Scientist: The target is a cobalamin biosynthesis protein from Sneathiella, possibly one domain of it: MKAFLGIGFRSDATLASFEDVYEKVNSGFHICGVATLSGKEKTPAFIQFISEMDVPVSVHSRESLGRFKTPSVTVKSVEIYGVSSVAEASALAAAGPSSRLCGKRQVSDDGMATAAIAMQRKTVGEV

The starting binder is this nanobody: EVQLVESGGGVVQPGGSLRLSCVASRILVSEVGIAWYRQTPGNQRDWLATIFTDGDTVYADSVKGRFTVSRDNAKNTVYLQMNSLRPEDTALYYCRDLLNNYWGQGTLVTVSS

The predicted pose of the binder on its target:
């Protein structure tokens, strides 16, 4: 089973913000990729966080992410990007067609980072 | 298969300079993010610098002002110019294709008097 981590965050997020939200969202998944909104990948704290993850990193346009309907809706994300939830939408985008969110979207204690996990479906109906 | 080959490592005195190269095949360096890392034995890889597809660059604080990453699309190569080298810069240096998660073999830099 391939799990994909989607991350949304404010410009003030720190490495601690990312580590906190990752610990909250990952209940034992083997993360196969990390995804976020295009432009976010240039933030130094995010770069530091993904440097410790030996997995592909993908970025997705707001047009691509705006097509997803997600359980969570972040008002500022809709107003700024037209994306209901960067964390949930980017996880689903990375996991691909027929993927599903796993567990609840999480928010760091400082409120600066959000994370979600989506599972890629196997073609033969495996979970 | 994507291949990344680092070169340009060697032995240099403190205060010296080196230019590392990361030559790519089967991908275009203009279409992926390329990052430089270094590693000492027994430690995790440390991120140093990244050049993004649009040419923007970001540096770790430890190397800002001393290291510069650049790209030559015609040669399909990313460079790391390292100036004002210190003994603590001694490490194995790697480049990484962020999109596809491929690593080079590394090139050794030794800064020693």
């Amino acid at each position: 089973m391939k799990a994909f981590l989607g991350i949304g965050f404010r410009s003030d997020a720190t490495l601690a913000s990312f580590e906190d939200v990752y610990e909250k969202v990952n209940s034992g998944f083997h993360i196969c990729g990390v995804a976020t909104l295009s432009g976010k990948e240039k933030t130094p704290a995010f770069i530091q966080f993904i440097s410790e993850m030996d997995v592909p990193v993908s970025v997705h346009s707001r047009e691509s992410l705006g097509r997803f309907k997600t359980p969570s809706v972040t008002v500022k994300s809709v107003e700024i990007y037209g994306v209901s939830s960067v964390a949930e939408a980017s996880a689903l985008a990375a996991a691909g067609p027929s993927s599903r969110l796993c567990g609840k979207r999480q928010v760091s204690d400082d409120g600066m980072a959000t994370a979600a996990i989506a599972m890629q479906r196997k073609t033969v109906g495996e979970v | 298969e994507v291949q990344l080959v680092e070169s340009g490592g060697g032995v240099v005195q403190p205060g010296g300079s080196l230019r590392l190269s990361c030559v790519a095949s089967r991908i275009l360096v203009s279409e992926v993010g390329i990052a430089w890392y270094r590693q000492t034995p027994g430690n995790q890889r440390d991120w140093l610098a990244t050049i993004f597809t649009d040419g923007d660059t970001v540096y770790a604080d430890s190397v800002k002002g001393r290291f510069t990453v650049s790209r030559d699309n015609a040669k399909n190569t990313v460079y790391l110019q390292m100036n004002s080298l210190r003994p603590e810069d001694t490490a194995l240096y790697y480049c990484r294709d962020l999109l596809n998660n491929y690593w080079g073999q590394g090139t050794l830099v030794t800064v020693s008097s």

How does it sit?

Colleague: All structures and binding effects here are computed, not measured. Numbering is sequential along each chain, with no antibody scheme. In the binder's CDR2, D54 and D56 form salt bridges with target K42, and F52 rests against E41 and K42. Binder Y37, W47 and V58 meet a target helix at I47 and S51. In CDR3, R96, L98, L99 and N101 follow the target from its own D54 to S58.

Scientist: Do L98I and N101H together make it a weaker binder?

Colleague: Yes, far weaker in the prediction. Binder L98 shares a backbone hydrogen bond with target V57, and N101 hydrogen-bonds to both the side chain and backbone of target D54. The candidate has no reliable placement, and neither swap can be singled out.

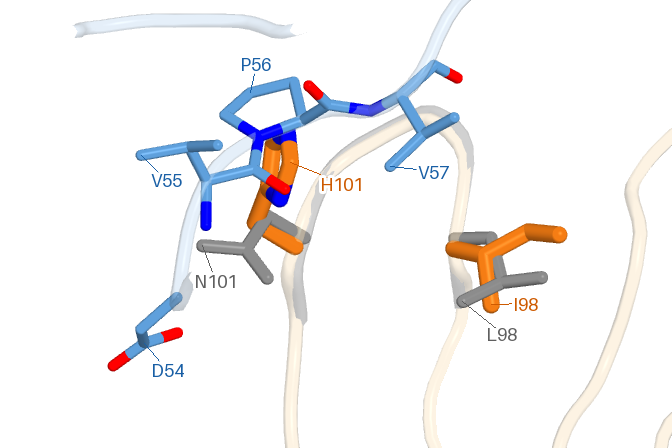
L98I and N101H overlaid on the earlier pose, with old side chains gray, new ones orange, and target D54, V55, P56 and V57 blue. The close-ups each come from a single predicted structure, whose polar contacts are dashed; the text goes by what most predictions agree on, which may be fewer bonds.

Scientist: Tell me whether N101A alone affects binding.

Colleague: It seems to: predicted binding weakens greatly, with no dependable pose. Alanine lacks the amide that bonds to target D54, which suggests those bonds anchor CDR3.

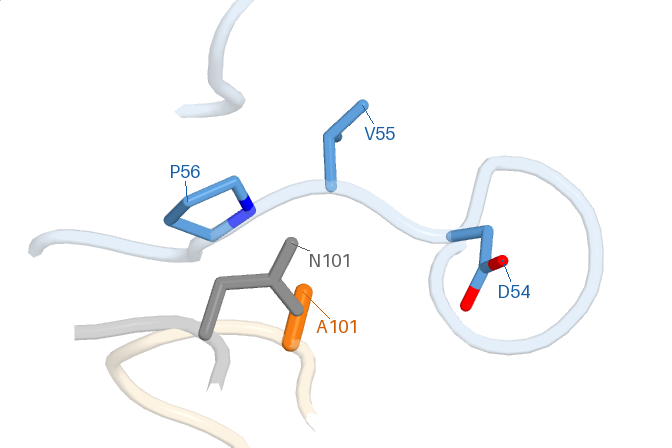
N101A beside target D54, V55 and P56.

Scientist: In what direction, if any, would F52N with D54F move binding?

Colleague: Sharply downward, as modelled, and the pose becomes uncertain. The binder gives up both an aromatic ring and a negative charge beside target K42; either could matter.

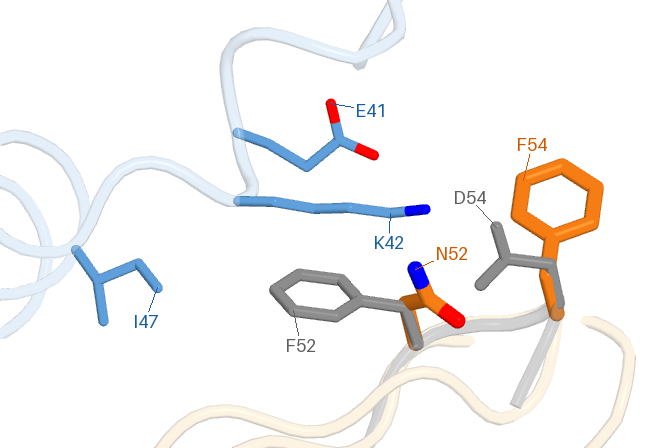
F52N and D54F overlaid on the earlier pose, near target E41, K42 and I47.

Scientist: Does R96Q weaken the binder?

Colleague: Yes, it is predicted to be much weaker, with no convincing placement. Binder R96 donates a hydrogen bond to the backbone of target V55, which the shorter, neutral glutamine may not reach.

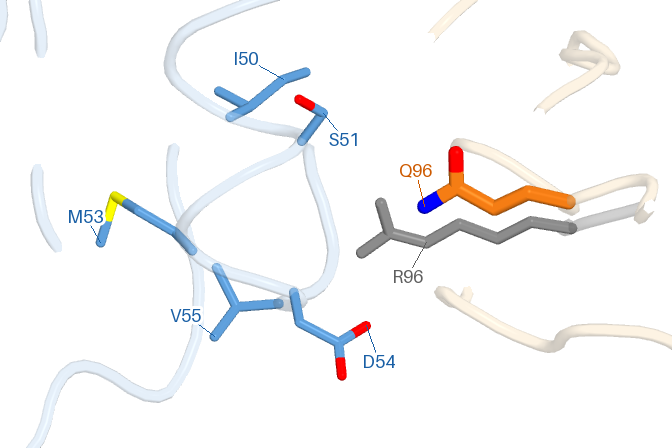
R96Q with target I50, S51, M53, D54 and V55.

Scientist: Tell me whether the binder swap D54L affects binding.

Colleague: It seems to: computed binding falls steeply, and no clear pose emerges. Leucine is close to aspartate in size but cannot form the salt bridge with target K42, so the charge probably matters.

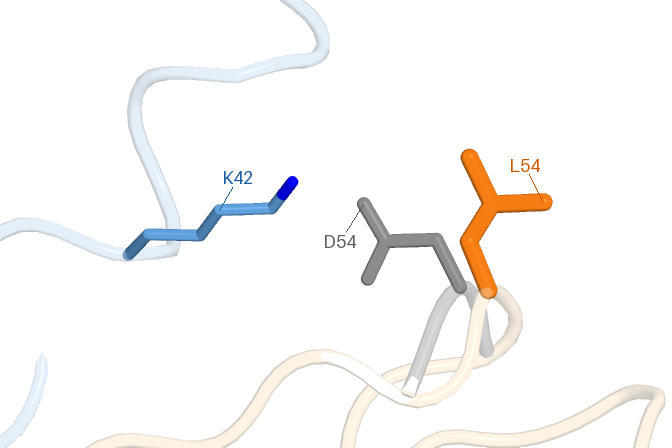
D54L beside target K42.

Scientist: Which way, if any, would D56I move binding?

Colleague: Downward in the prediction. Binder D56 both lies against target K42 and pairs with its charge. Isoleucine could offer only nonpolar contact, and the candidate cannot be placed reliably.

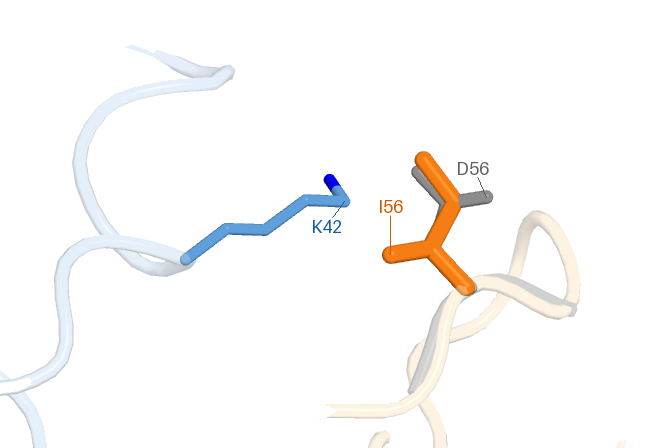
D56I beside target K42.

Scientist: Do F52Y and R96N make it a weaker binder?

Colleague: Yes, far weaker as modelled, with an unresolved pose. Tyrosine adds a hydroxyl near target E41 and K42, while asparagine shortens the side chain that reaches V55. R96Q suggests losing arginine could suffice, so tyrosine's effect is unknown.

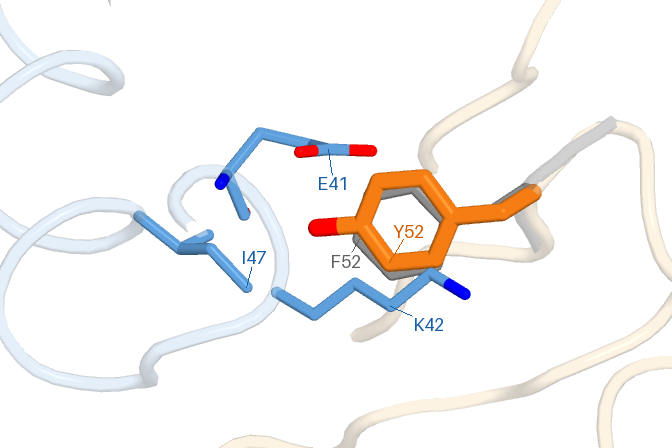
F52Y overlaid on the earlier pose, near target E41, K42 and I47.

Scientist: Tell me whether L99Y affects binding.

Colleague: It seems to: predicted binding improves greatly, and this candidate replaces the start as the running best. Leucine rests on target S58, whereas tyrosine only grazes E41, P56, V57 and V59. Such light contacts don't explain so large a gain.

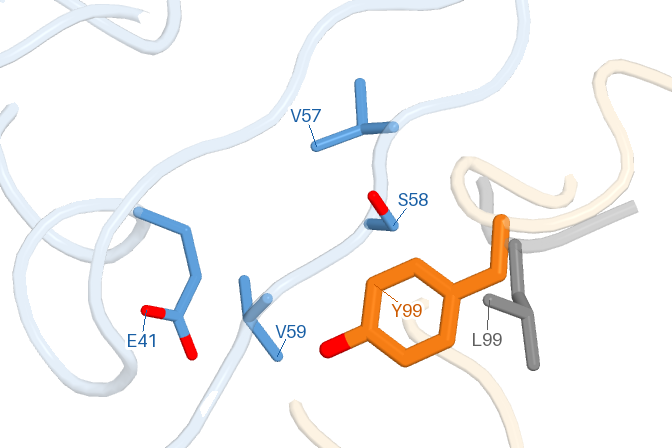
L99Y with target E41, V57, S58 and V59.

Scientist: With Y99 kept, where would N101K move binding?

Colleague: Far downward, by the prediction. Lysine touches target P56 but loses both hydrogen bonds to target D54. Binder R96 gains a salt bridge with that aspartate while releasing V55, and binder Y37 leaves target S51, so the disturbance appears to spread.

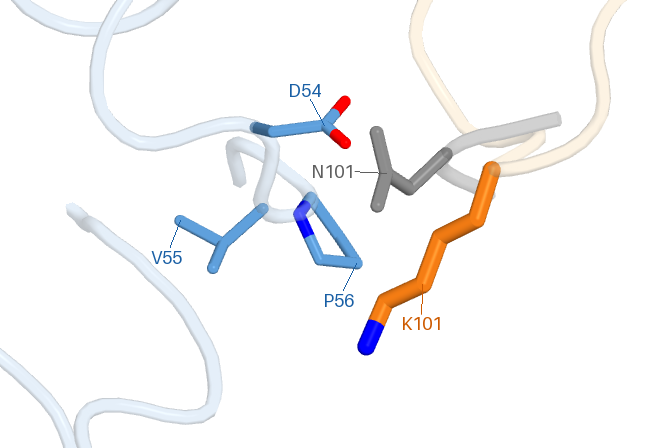
N101K beside target D54, V55 and P56.

Scientist: Does T50M weaken the binder?

Colleague: Yes, predicted binding is much weaker. Threonine and methionine both just brush target I47, and binder L98 even gains contact with target I50 and V57. The contacts leave this loss unexplained.

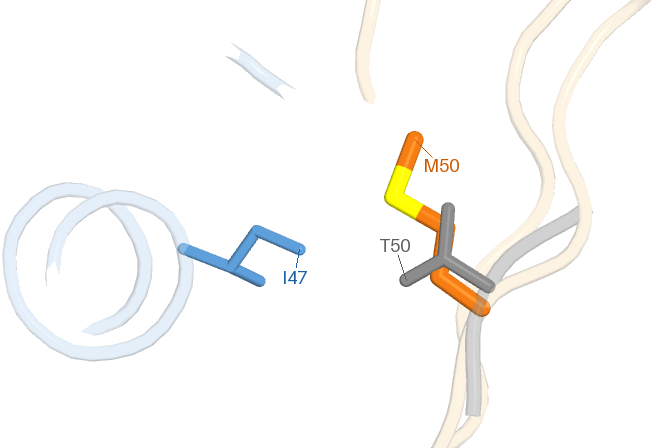
T50M beside target I47.

Scientist: Tell me whether E31K with G33W affects binding.

Colleague: It seems to: modelled binding improves, and both join the running best. Neither original CDR1 residue touches the target steadily, nor does K31, but W33 lies against target E41, I47, V57 and V59. Nearby contacts shift too, with binder V58 moving from target I47 to P44. The broad ring plausibly covers a hydrophobic patch between helix and strand, though no candidate separates the two swaps.

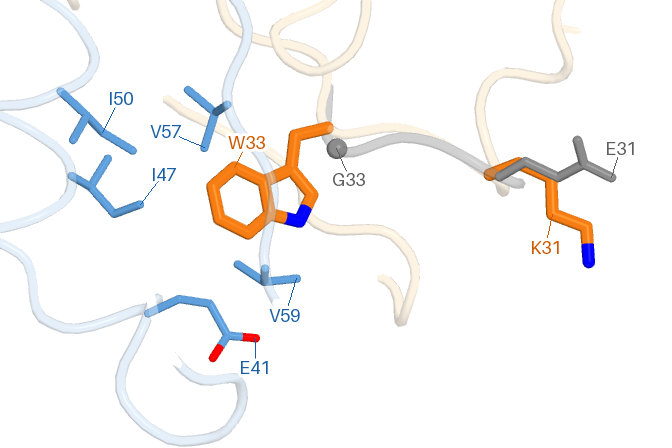
G33W and E31K with target E41, I47, I50, V57 and V59.

Scientist: In what direction, if any, would L98M move binding?

Colleague: Upward, as computed, making this the running best. The backbone hydrogen bond to target V57 stays, while the side chain's contact moves from V57 to S51. Flexible, unbranched methionine may reach the helix more comfortably.

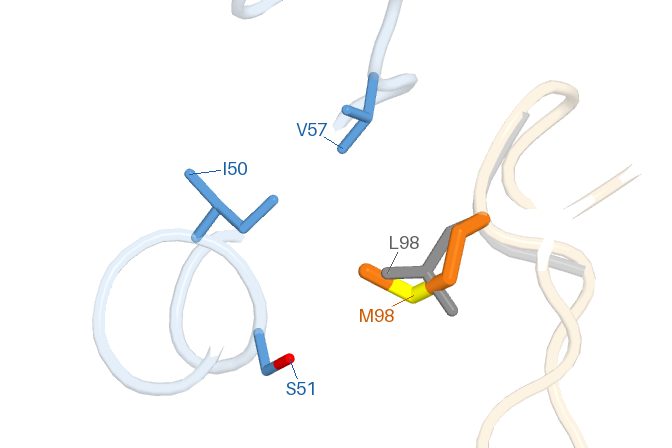
L98M with target I50, S51 and V57.

Scientist: Do D56E and N100E make it a weaker binder?

Colleague: Yes, weaker in the prediction. Binder E56 keeps the salt bridge with target K42 but no longer nestles against it, and position 100 skims target P56 either way. Aspartate's shorter length may fit better, but the added charge at 100 could also contribute.

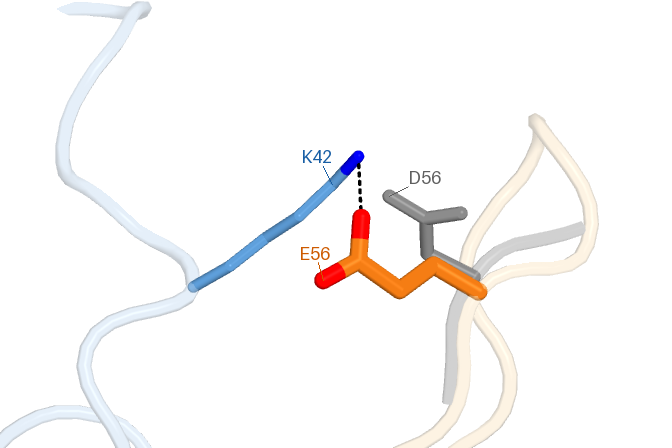
D56E beside target K42.

Scientist: Tell me whether N101Y affects binding.

Colleague: It seems to: expected binding weakens greatly, with no trustworthy pose. A bulky ring probably cannot reproduce asparagine's hydrogen bonds to target D54 while fitting against V55 and P56.

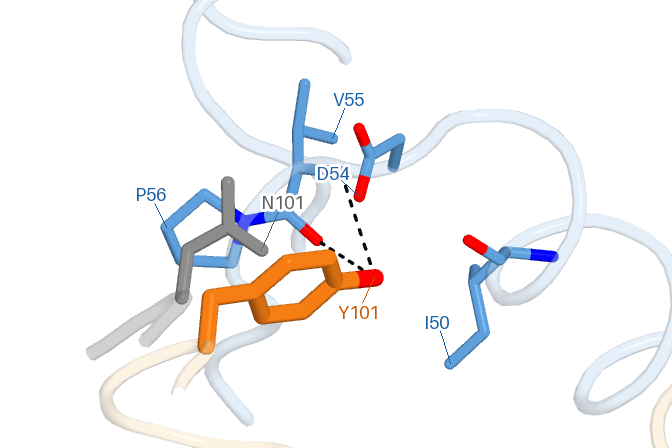
N101Y with target I50, D54, V55 and P56.

Scientist: Which way would R96S with N101S move binding?

Colleague: Steeply downward, as modelled. In the running best, R96 hydrogen-bonds to the target backbone at S51, M53 and V55; S96 makes no lasting contact. S101 touches target P56 but loses the bonds to D54. Both serines seem too short, and extra packing by binder M98 and Y99 doesn't compensate.

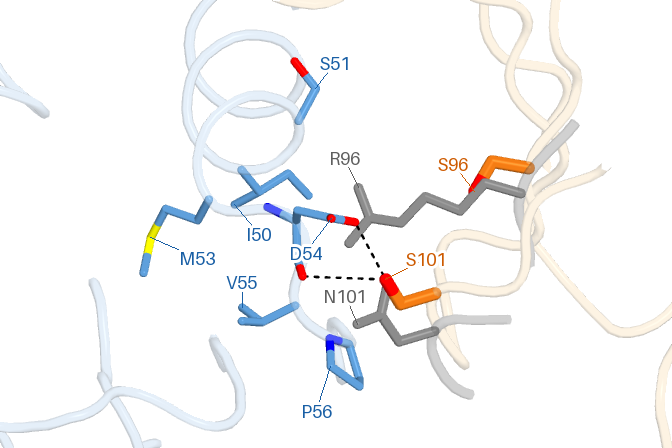
R96S and N101S with target I50, S51, M53, D54, V55 and P56.

Scientist: Does M98F weaken the binder?

Colleague: Yes, it is predicted to be weaker. Phenylalanine keeps the contacts with target S51 and V57 and adds I50, but binder W47 loses target Q48. The rigid ring may nudge the helix away from the framework.

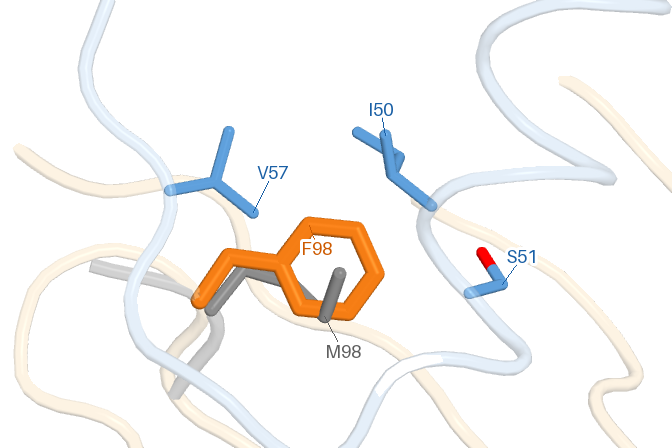
M98F with target I50, S51 and V57.

Scientist: Tell me whether M98V affects binding.

Colleague: It seems to: computed binding drops a long way. Valine keeps the backbone bond but leans on target V57 instead of S51. Binder Y37 and R96 lose their hydrogen bonds to S51, and W33 loses target I47, although F52 regains E41. A short, branched side chain seems to support the helix contacts poorly.

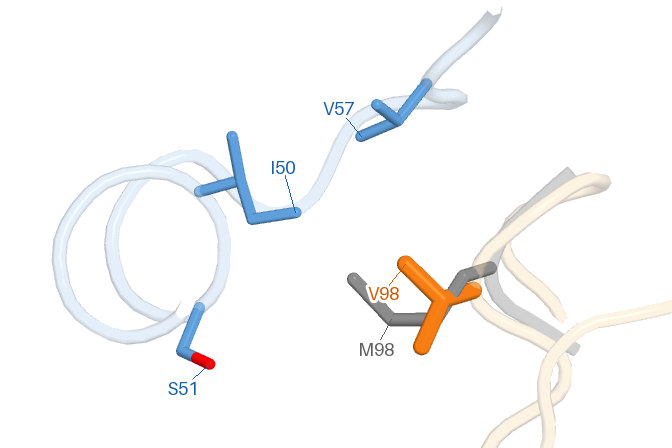
M98V with target I50, S51 and V57.

Scientist: In what direction would D54Y with N101K move binding?

Colleague: Far downward in the prediction, with no settled pose. The swaps remove the acid that pairs with target K42 and the amide that bonds to target D54. Earlier single swaps at these positions suggest either loss could be enough.

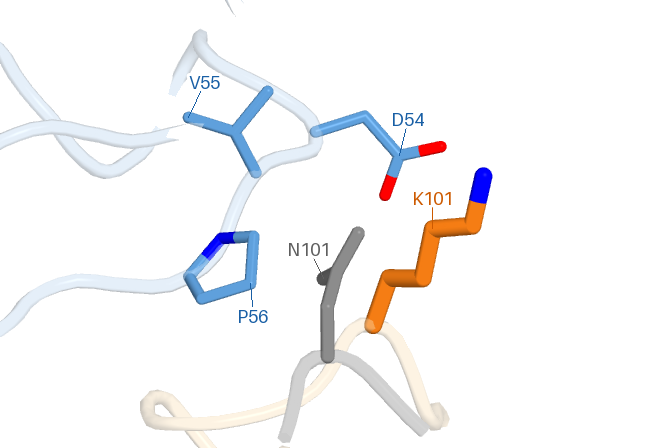
N101K with target D54, V55 and P56.

Scientist: Which design is best overall?

Colleague: The one carrying E31K, G33W, L98M and L99Y. It is predicted to bind far better than the start, and its interface is modelled with confidence: EVQLVESGGGVVQPGGSLRLSCVASRILVSKVWIAWYRQTPGNQRDWLATIFTDGDTVYADSVKGRFTVSRDNAKNTVYLQMNSLRPEDTALYYCRDMYNNYWGQGTLVTVSS

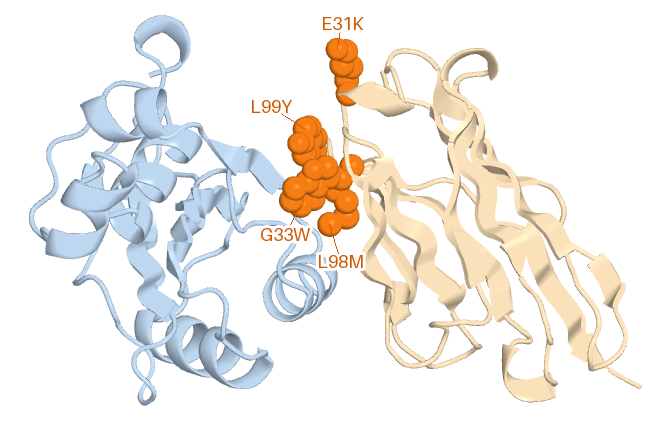
The whole final complex, with the target pale blue, the binder pale orange and side chains that differ from the start as orange spheres.

Scientist: So what does this target want from a binder?

Colleague: The predictions favor two polar anchors. Binder aspartates 54 and 56 pair with target K42, with F52 alongside. Binder R96 reaches the target backbone at S51, M53 and V55, while N101 and W103 hydrogen-bond to target D54.

Between the anchors, they favor well-fitted packing. Methionine at 98 meets target S51 and keeps its backbone bond to V57, while binder Y37, W47 and V58 line the helix. Tryptophan at 33, seen only with K31, covers target I47, I50, V57 and V59. Tyrosine is preferred to leucine at 99, for unclear reasons.

They argue against hydrophobic replacements for the CDR2 aspartates, shortening R96, replacing N101, methionine at 50, and valine or phenylalanine at 98. Added contact alone is a poor guide here, since several candidates gain packing and still lose predicted affinity.